The target, a GYD domain-containing protein (possibly a single domain of it): MRTLLQVELDTEASNKLISNGELQQTMGELMGTLKPEAAYFYAMNGHRAMTLVVDLPDESSIVTACEPFWLTLQARVTAVPCMNADDLTSGLGRLPRA

The starting design, an 85-residue minibinder: SEEERLLNLGYDVVFNIEFAALMKDDPGSTTKLSREQLAAAVLAELRKIAAEANLTDAQKERVIELGLEIMVSALAKAKSKLAAS

Folding the sequences together gives this model.
């Protein structure tokens, strides 16, 4: 199921990851595991933030997807089911016609 | 504090540089850069955020110094950890 993850990183935790020389390895492992079809990086509410669109096989995969962000980056994570244009078209095609 | 604000901006610059390299499928590309190339990358990234941050010229110089120091130190630590593994 296509899922949108909104992530806000804790400033101190992410600064520590940078200063320890661990940022590239940690984020590389996360991205290699999640394999997002889209990723956007920005600042939000004074925090380093990202939006990732990932394919999660089931609801329990939310835990495995979020756990590294929670533990390593002390991040705030929001997970929401989402659609691309094809998904939306498919869903609209299943609606009853008047 | 002002110095904490400038330090966090330095970290923002380094974060953006290292993460951009990762997302271009070129992880570790920053480890191949000379010190001069790293300083140029820090300056270029700071220019993107400086207008929103309302920095004086002195503050920009400080953020560049901090960003370069952070990046050089972080790369040295990353190389050390790789050699130890």
């Amino acid at each position: 199921m296509r899922t949108l993850l909104q992530v806000e990183l804790d400033t101190e935790a992410s600064n520590k990851l940078i200063s320890n020389g661990e940022l590239q390895q940690t984020m590389g492992e996360l991205m290699g595991t999640l394999k997002p079809e889209a990723a956007y990086f920005y600042a939000m509410n004074g925090h380093r933030a990202m939006t990732l669109v990932v394919d999660l096989p089931d609801e329990s995969s939310i835990v495995t997807a979020c756990e590294p962000f929670w533990l390593t980056l002390q991040a705030r994570v929001t997970a929401v089911p989402c659609m691309n244009a094809d998904d939306l078209t498919s869903g609209l095609g299943r609606l009853p016609r008047a | 504090s002002e110095e904490e604000r400038l330090l966090n901006l330095g970290y923002d610059v380094v974060f953006n540089i290292e993460f951009a390299a990762l997302m271009k499928d070129d992880p570790g590309s920053t480890t191949k850069l000379s010190r001069e190339q790293l300083a140029a990358a820090v300056l270029a990234e700071l220019r993107k955020i400086a207008a929103e941050a309302n920095l004086t010229d002195a503050q920009k110089e400080r953020v560049i110094e901090l960003g370069l120091e952070i990046m050089v130190s972080a790369l040295a630590k990353a190389k050390s950890k790789l050699a130890a593994s």

The site was a largely helical surface of the target, with a hydrophobic patch formed by Leu9, Ile18, Leu23, Met27, Met31 and the strand residue Phe41. The binder laid its first helix across this patch, covering it with Tyr11, Val14, Phe15, Phe19, Leu22 and Met23. Polar contacts lined the edges: binder Asn8 hydrogen-bonded to target Asn15, binder Asp12 formed a salt bridge with target Arg48, and binder Glu18 and Gly28 both reached target Gln24. From the binder's third helix, Lys77, Ala78 and Lys81 met the target's turn from Ser19 to Glu22.

All the structures and effects described here came from computation, and none was measured in an experiment. Each variant made one swap in the best design up to that point, called the parent, and was compared with it.

With leucine in place of binder Tyr11, the first variant ranked far worse. The tyrosine had rested against target Asn15, Ile18 and Ser19, and without it the binder could not be placed reliably on the target. Leucine is hydrophobic but shorter and branched, so it probably could not cover the surface that the broad, flat ring had.

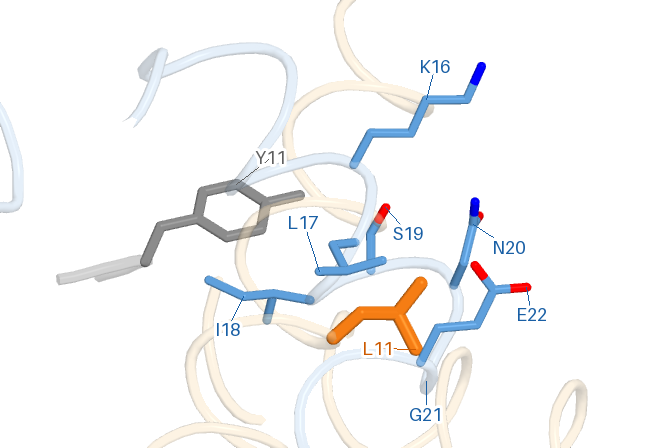
Leucine in place of binder Tyr11, overlaid on the parent's pose near target Ile18 and Ser19, with the old side chain gray, the new one orange and target residues blue. The close-ups each come from a single predicted structure, whose polar contacts are dashed; a bond that most other predictions lack is treated as absent in the text.

Arginine in place of Ala78, on the binder's third helix, left computed binding about the same. The alanine had sat against target Gly21, whereas arginine reached over to hydrogen-bond with target Gln24. Meanwhile, the backbone hydrogen bond between binder Gly28 and that glutamine disappeared, so the gain and the losses may have cancelled. Alanine stayed.

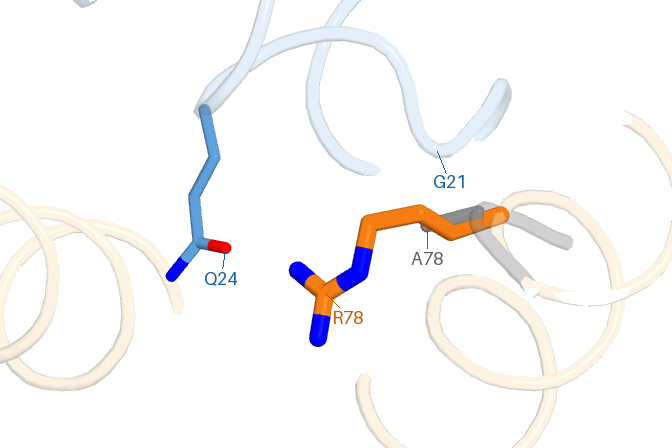
Arginine in place of binder Ala78, with target Gly21 and Gln24.

The modelled interface deteriorated sharply with methionine in place of binder Ile70. This third-helix isoleucine had only grazed target Ile18, yet the variant had no dependable bound position. So small a contact hardly explains the result. The isoleucine may have mattered more to the packing of the binder's own helices.

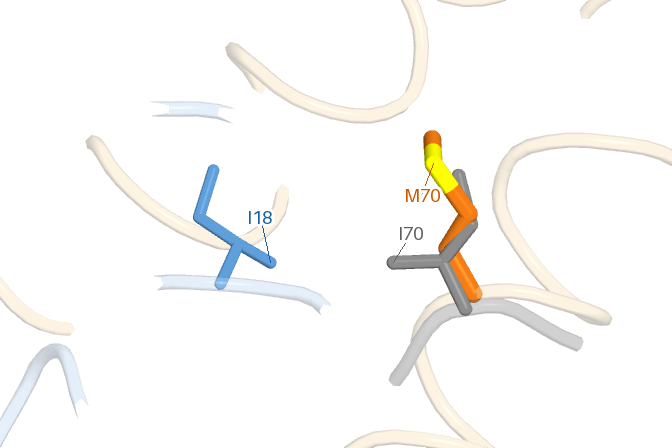
Methionine in place of binder Ile70, overlaid on the parent's pose beside target Ile18.

A variant with tyrosine in place of binder Glu18 was predicted to bind much more weakly. The glutamate had lain along target Leu23 and Gln24 and shared a backbone hydrogen bond with the latter. With tyrosine, no convincing complex emerged, plausibly because a rigid ring could not fit where the slim, flexible side chain had.

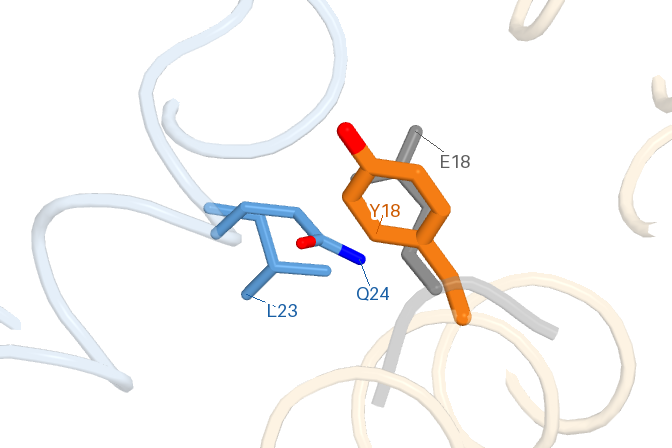
Tyrosine in place of binder Glu18, superimposed on the parent's pose with target Leu23 and Gln24.

Histidine in place of binder Lys77 sent computed binding steeply down. From the third helix, the lysine had leaned on target Asn20 and donated a hydrogen bond to the backbone of target Ser19. Histidine is shorter and usually uncharged, so it may have lacked the reach for this, although the variant's placement was too uncertain to tell.

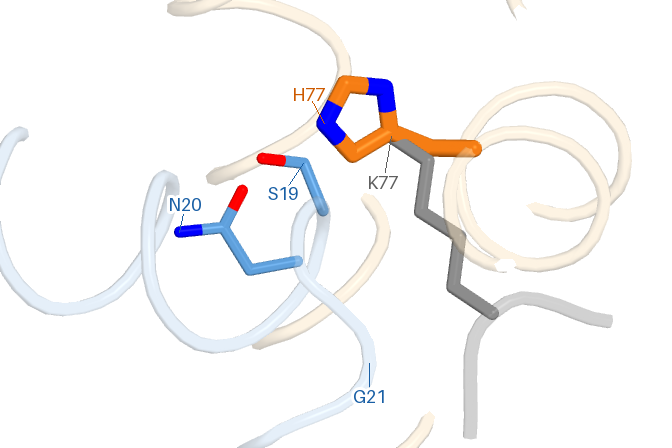
Histidine in place of binder Lys77, laid onto the parent's pose near target Ser19, Asn20 and Gly21.

Serine in place of Ala21, on the binder's first helix, ranked worse. The alanine had made only glancing contact with target Gln24, and the variant could not be positioned with confidence. Serine favors helices less than alanine does, but the contacts themselves offered no clear cause. The starting design remained the parent.

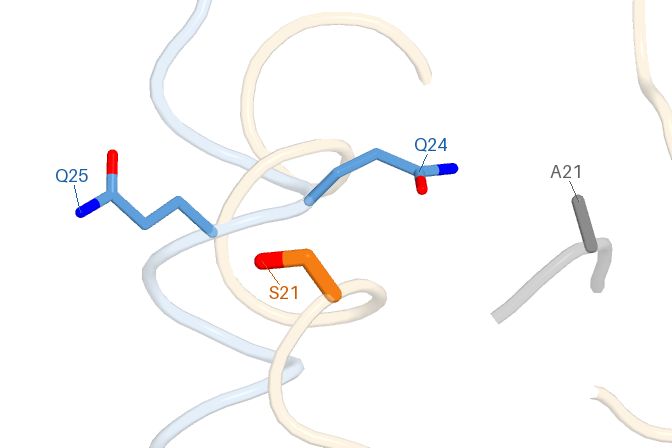
Serine in place of binder Ala21, overlaid on the parent's pose near target Gln24 and Gln25.

With glycine in place of Asp26, in the loop after the binder's first helix, the modelled interface improved greatly. The aspartate had made no consistent contact, and glycine itself only brushed target Gln24, but its neighbours changed. Binder Ser29 gained backbone and side-chain hydrogen bonds with Gln24, and binder Leu22 settled against that glutamine as binder Glu18 lost its packing there. Glycine allows backbone angles that other residues resist, which probably let the loop close around Gln24. This variant became the parent.

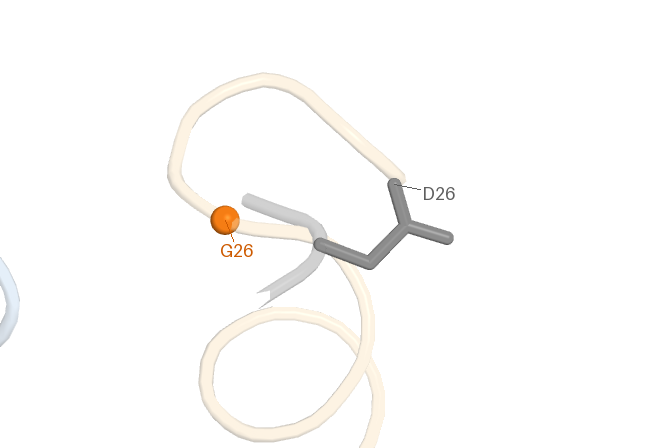
Glycine in place of binder Asp26, with no target residue close enough to be drawn.

Tryptophan in place of binder Phe19 was expected to give a much weaker binder. The phenylalanine had pressed against target Met27 and Phe41 in the hydrophobic patch, and tryptophan kept both and added Met31. Elsewhere, binder Glu18 gained contact with target Leu23, while binder Tyr11 lost target Ser19. The larger ring may have shifted the helix out of its best seating, since touching more residues need not mean fitting them better.

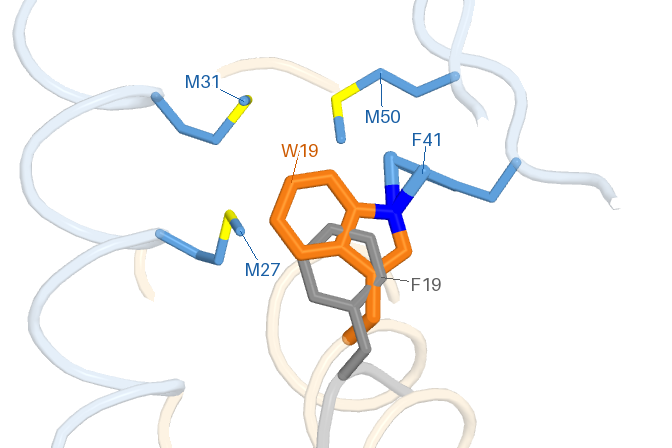
Tryptophan in place of binder Phe19, among target Met27, Met31, Phe41 and Met50.

Computed binding fell a long way with histidine in place of binder Ser29. In the parent, this loop serine had held target Gln24 through both backbone and side-chain hydrogen bonds, whereas the variant gave no trustworthy arrangement of the two proteins. A small hydroxyl group can bond at close quarters, where an imidazole ring was probably too bulky.

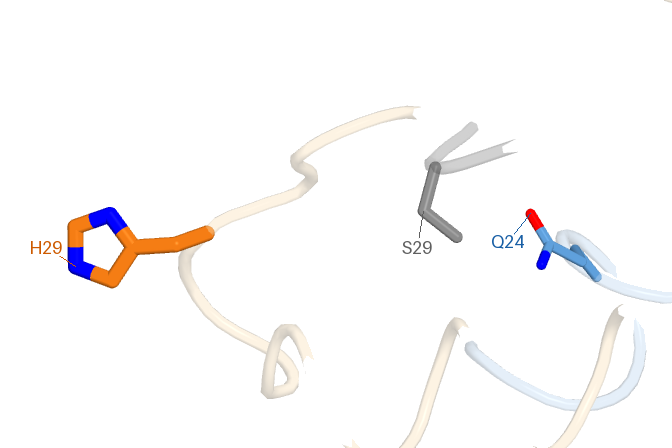
Histidine in place of binder Ser29, superimposed on the parent's pose beside target Gln24.

The variant carrying phenylalanine in place of binder Leu22 ranked far below the parent. Near the end of the first helix, the leucine had nestled against target Gln24, Met27 and Gly28. A glycine leaves only a shallow hollow on a helix surface, and this one may have suited leucine better than a stiff aromatic ring. The variant's own bound position was uncertain.

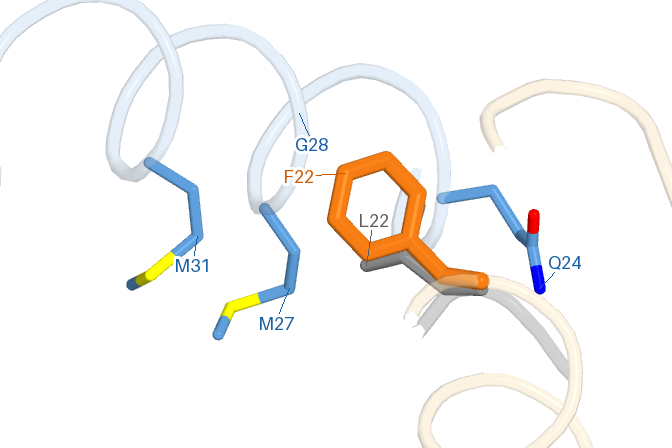
Phenylalanine in place of binder Leu22, with target Gln24, Met27, Gly28 and Met31.

With methionine in place of binder Phe19, the design was predicted to bind more tightly. Methionine preserved the contacts with target Met27 and Phe41 and also reached Leu23. Nearby, binder Glu18 picked up packing against target Leu23, and binder Met23 against target Met31. Taken with the tryptophan result, this suggested that the patch preferred a flexible hydrophobic chain to more aromatic bulk. The swap was carried forward alongside Gly26.

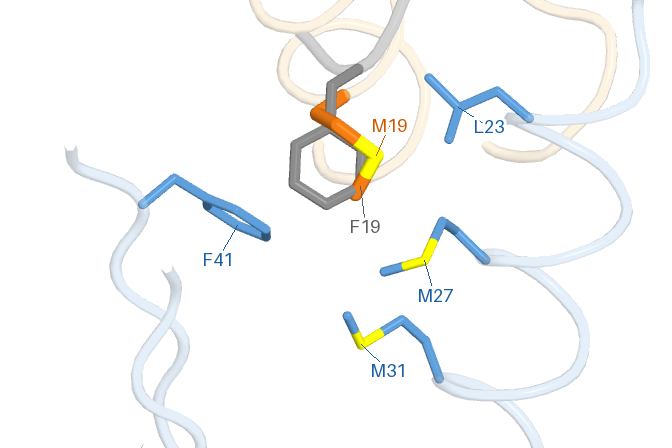
Methionine in place of binder Phe19, among target Leu23, Met27, Met31 and Phe41.

Glutamine in place of binder Ala78 made no appreciable difference to the ranking. Alanine's close contact with target Gly21 gave way to faint contacts with Gly21 and Gln24. The longer polar side chain seemed to find room but no firm partner, and the parent kept its alanine.

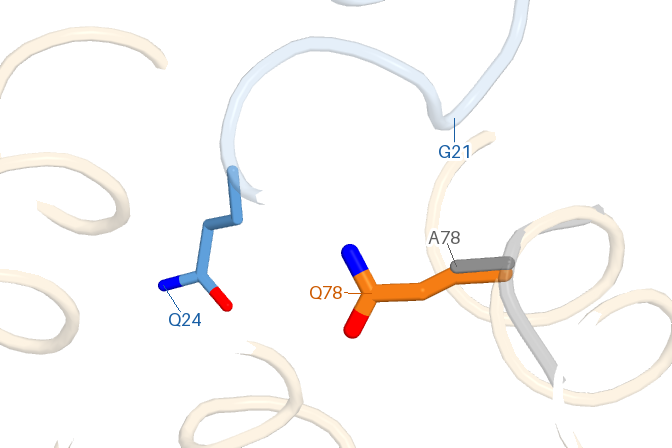
Glutamine in place of binder Ala78, near target Gly21 and Gln24.

Computed binding went up with glycine in place of Leu46, on the binder's second helix. Neither residue made lasting contact with the target, and the interface changed only in that binder Glu18 again lay against target Gln24. Any benefit was presumably indirect, perhaps a small adjustment between the binder's helices, and the contacts do not establish its cause. Glycine usually destabilizes a helix, so the result makes a poor general rule. This variant became the parent, retaining Met19 and Gly26.

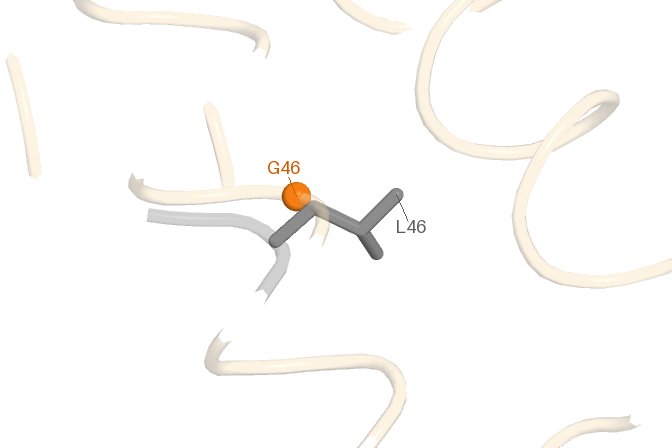
Glycine in place of binder Leu46, with no target residue near enough to appear.

Leucine in place of binder Ala78 ranked about level with the new parent. It only skimmed target Gly21, where alanine had fitted closely, while binder Lys81 gained a hydrogen bond to the backbone of target Asn20. Extra hydrophobic surface apparently had little to bury itself against here, and the swap was not kept.

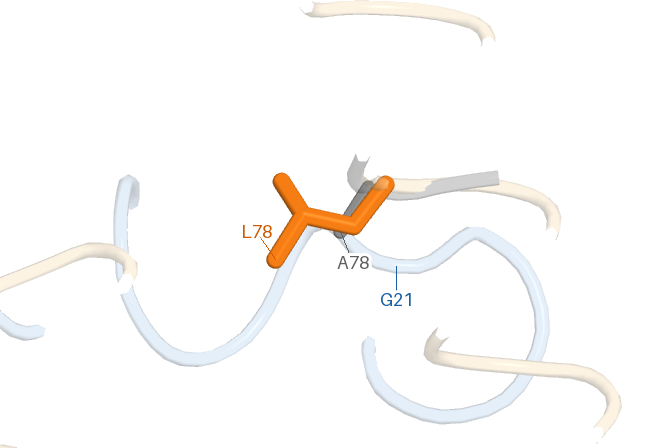
Leucine in place of binder Ala78, beside target Gly21.

With arginine in place of Lys81, near the end of the binder's third helix, predicted binding was essentially unchanged. Both residues lay against target Glu22 and formed a salt bridge with it, and arginine added hydrogen bonds to the backbone of target Asn20 and Gly21. Such bonds compete with water at the edge of an interface, which may be why they brought no clear gain. Lysine stayed.

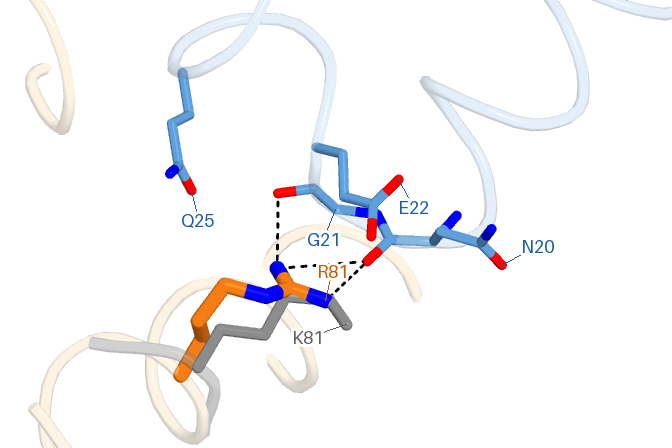
Arginine in place of binder Lys81, with target Asn20, Gly21, Glu22 and Gln25.

The modelled interface deteriorated with glutamine in place of binder Asp12. The first-helix aspartate had formed a salt bridge with target Arg48. Glutamine still touched that arginine and hydrogen-bonded to it, but it carried no negative charge. The charge pairing thus appeared to be worth more than the neutral contact, and aspartate was retained.

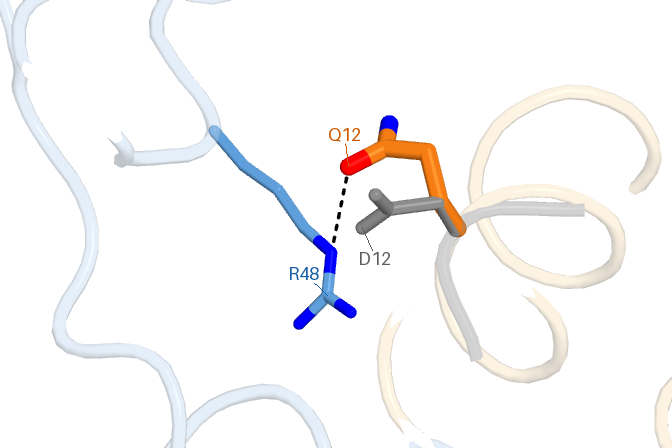
Glutamine in place of binder Asp12, beside target Arg48.

Lysine in place of binder Gly28 left computed binding roughly where it was. The hydrogen bond from this loop position to target Gln24 survived, as a backbone interaction can when the side chain changes. Binder Lys81 also gained a hydrogen bond to the backbone of target Asn20. The new side chain found no partner of its own on the target, and it was not carried forward.

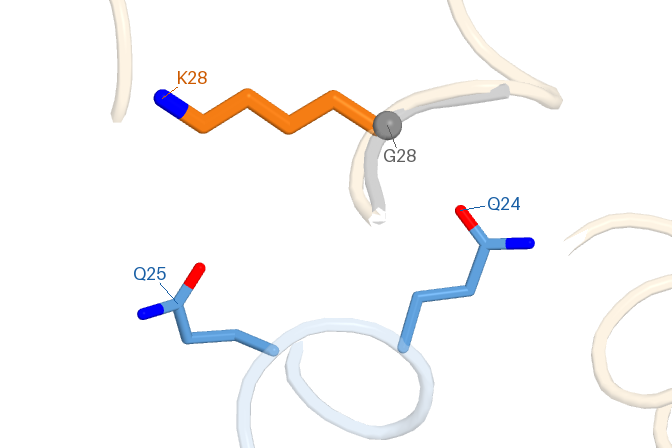
Lysine in place of binder Gly28, near target Gln24 and Gln25.

Serine in place of binder Ala21, now made in the parent carrying Met19, Gly26 and Gly46, ranked about the same. Both alanine and serine made only marginal contact with target Gln24. The same swap had ranked worse in the starting design, so the intervening changes may have made the interface more tolerant. A swap's effect can depend on the sequence around it. Alanine was kept.

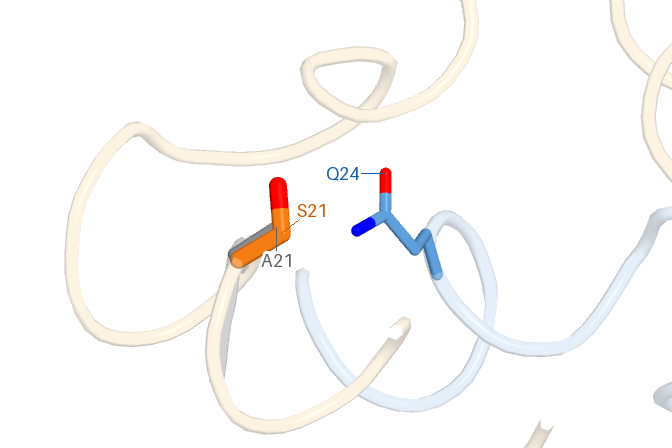
Serine in place of binder Ala21, beside target Gln24.

The modelled interface held steady with alanine in place of binder Ser80. Neither residue engaged the target consistently from this third-helix position, even though its neighbour Lys81 did. Removing the hydroxyl group therefore cost no contact and added none, and the parent was unchanged.

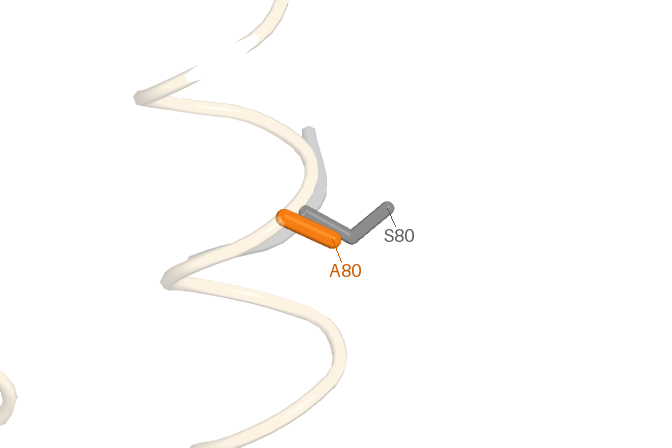
Alanine in place of binder Ser80, with no target residue within drawing range.

The best design overall combined methionine in place of Phe19, glycine in place of Asp26 and glycine in place of Leu46. It ranked far better than the start, and its interface was predicted with confidence.

Its sequence: SEEERLLNLGYDVVFNIEMAALMKDGPGSTTKLSREQLAAAVLAEGRKIAAEANLTDAQKERVIELGLEIMVSALAKAKSKLAAS

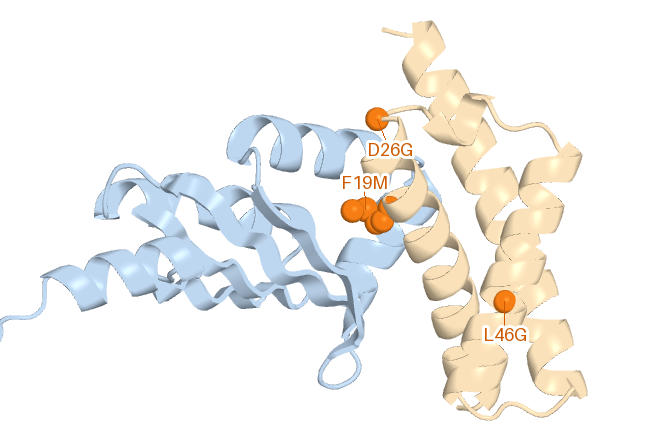
The whole final complex, with the target pale blue, the binder pale orange and the changed binder residues Met19, Gly26 and Gly46 as orange spheres.

For this target, the predictions favor a binder helix whose hydrophobic face closely matches the patch around target Ile18, Leu23, Met27 and Phe41. On the binder, that means an aromatic ring at position 11, a flexible methionine at 19 and a leucine-sized side chain at 22. Binder Val14, Phe15 and Met23 completed that face, and Ala74 met target Ile18 from the third helix, though none of these was varied.

Around the patch, the predictions favor a negative charge at binder position 12 to pair with target Arg48, a slender glutamate at 18 and the long reach of lysine at 77. Either lysine or arginine served at 81, opposite target Glu22. They also favor a binder loop able to hydrogen-bond with target Gln24, with glycine at 26 and a small serine at 29. Glycine at binder position 46 helped for reasons that remained unclear, while positions 28, 78 and 80 accepted the swaps tried without benefit.

The predictions argue most consistently against added ring bulk where the binder already fitted closely, as with tyrosine at 18, tryptophan at 19, phenylalanine at 22 and histidine at 29. They also disfavor leucine at 11, histidine at 77, a neutral glutamine at 12 and methionine at 70, even though that last position hardly met the target. Extra contacts alone did not reliably raise computed binding, which seemed to depend more on matching shape and charge.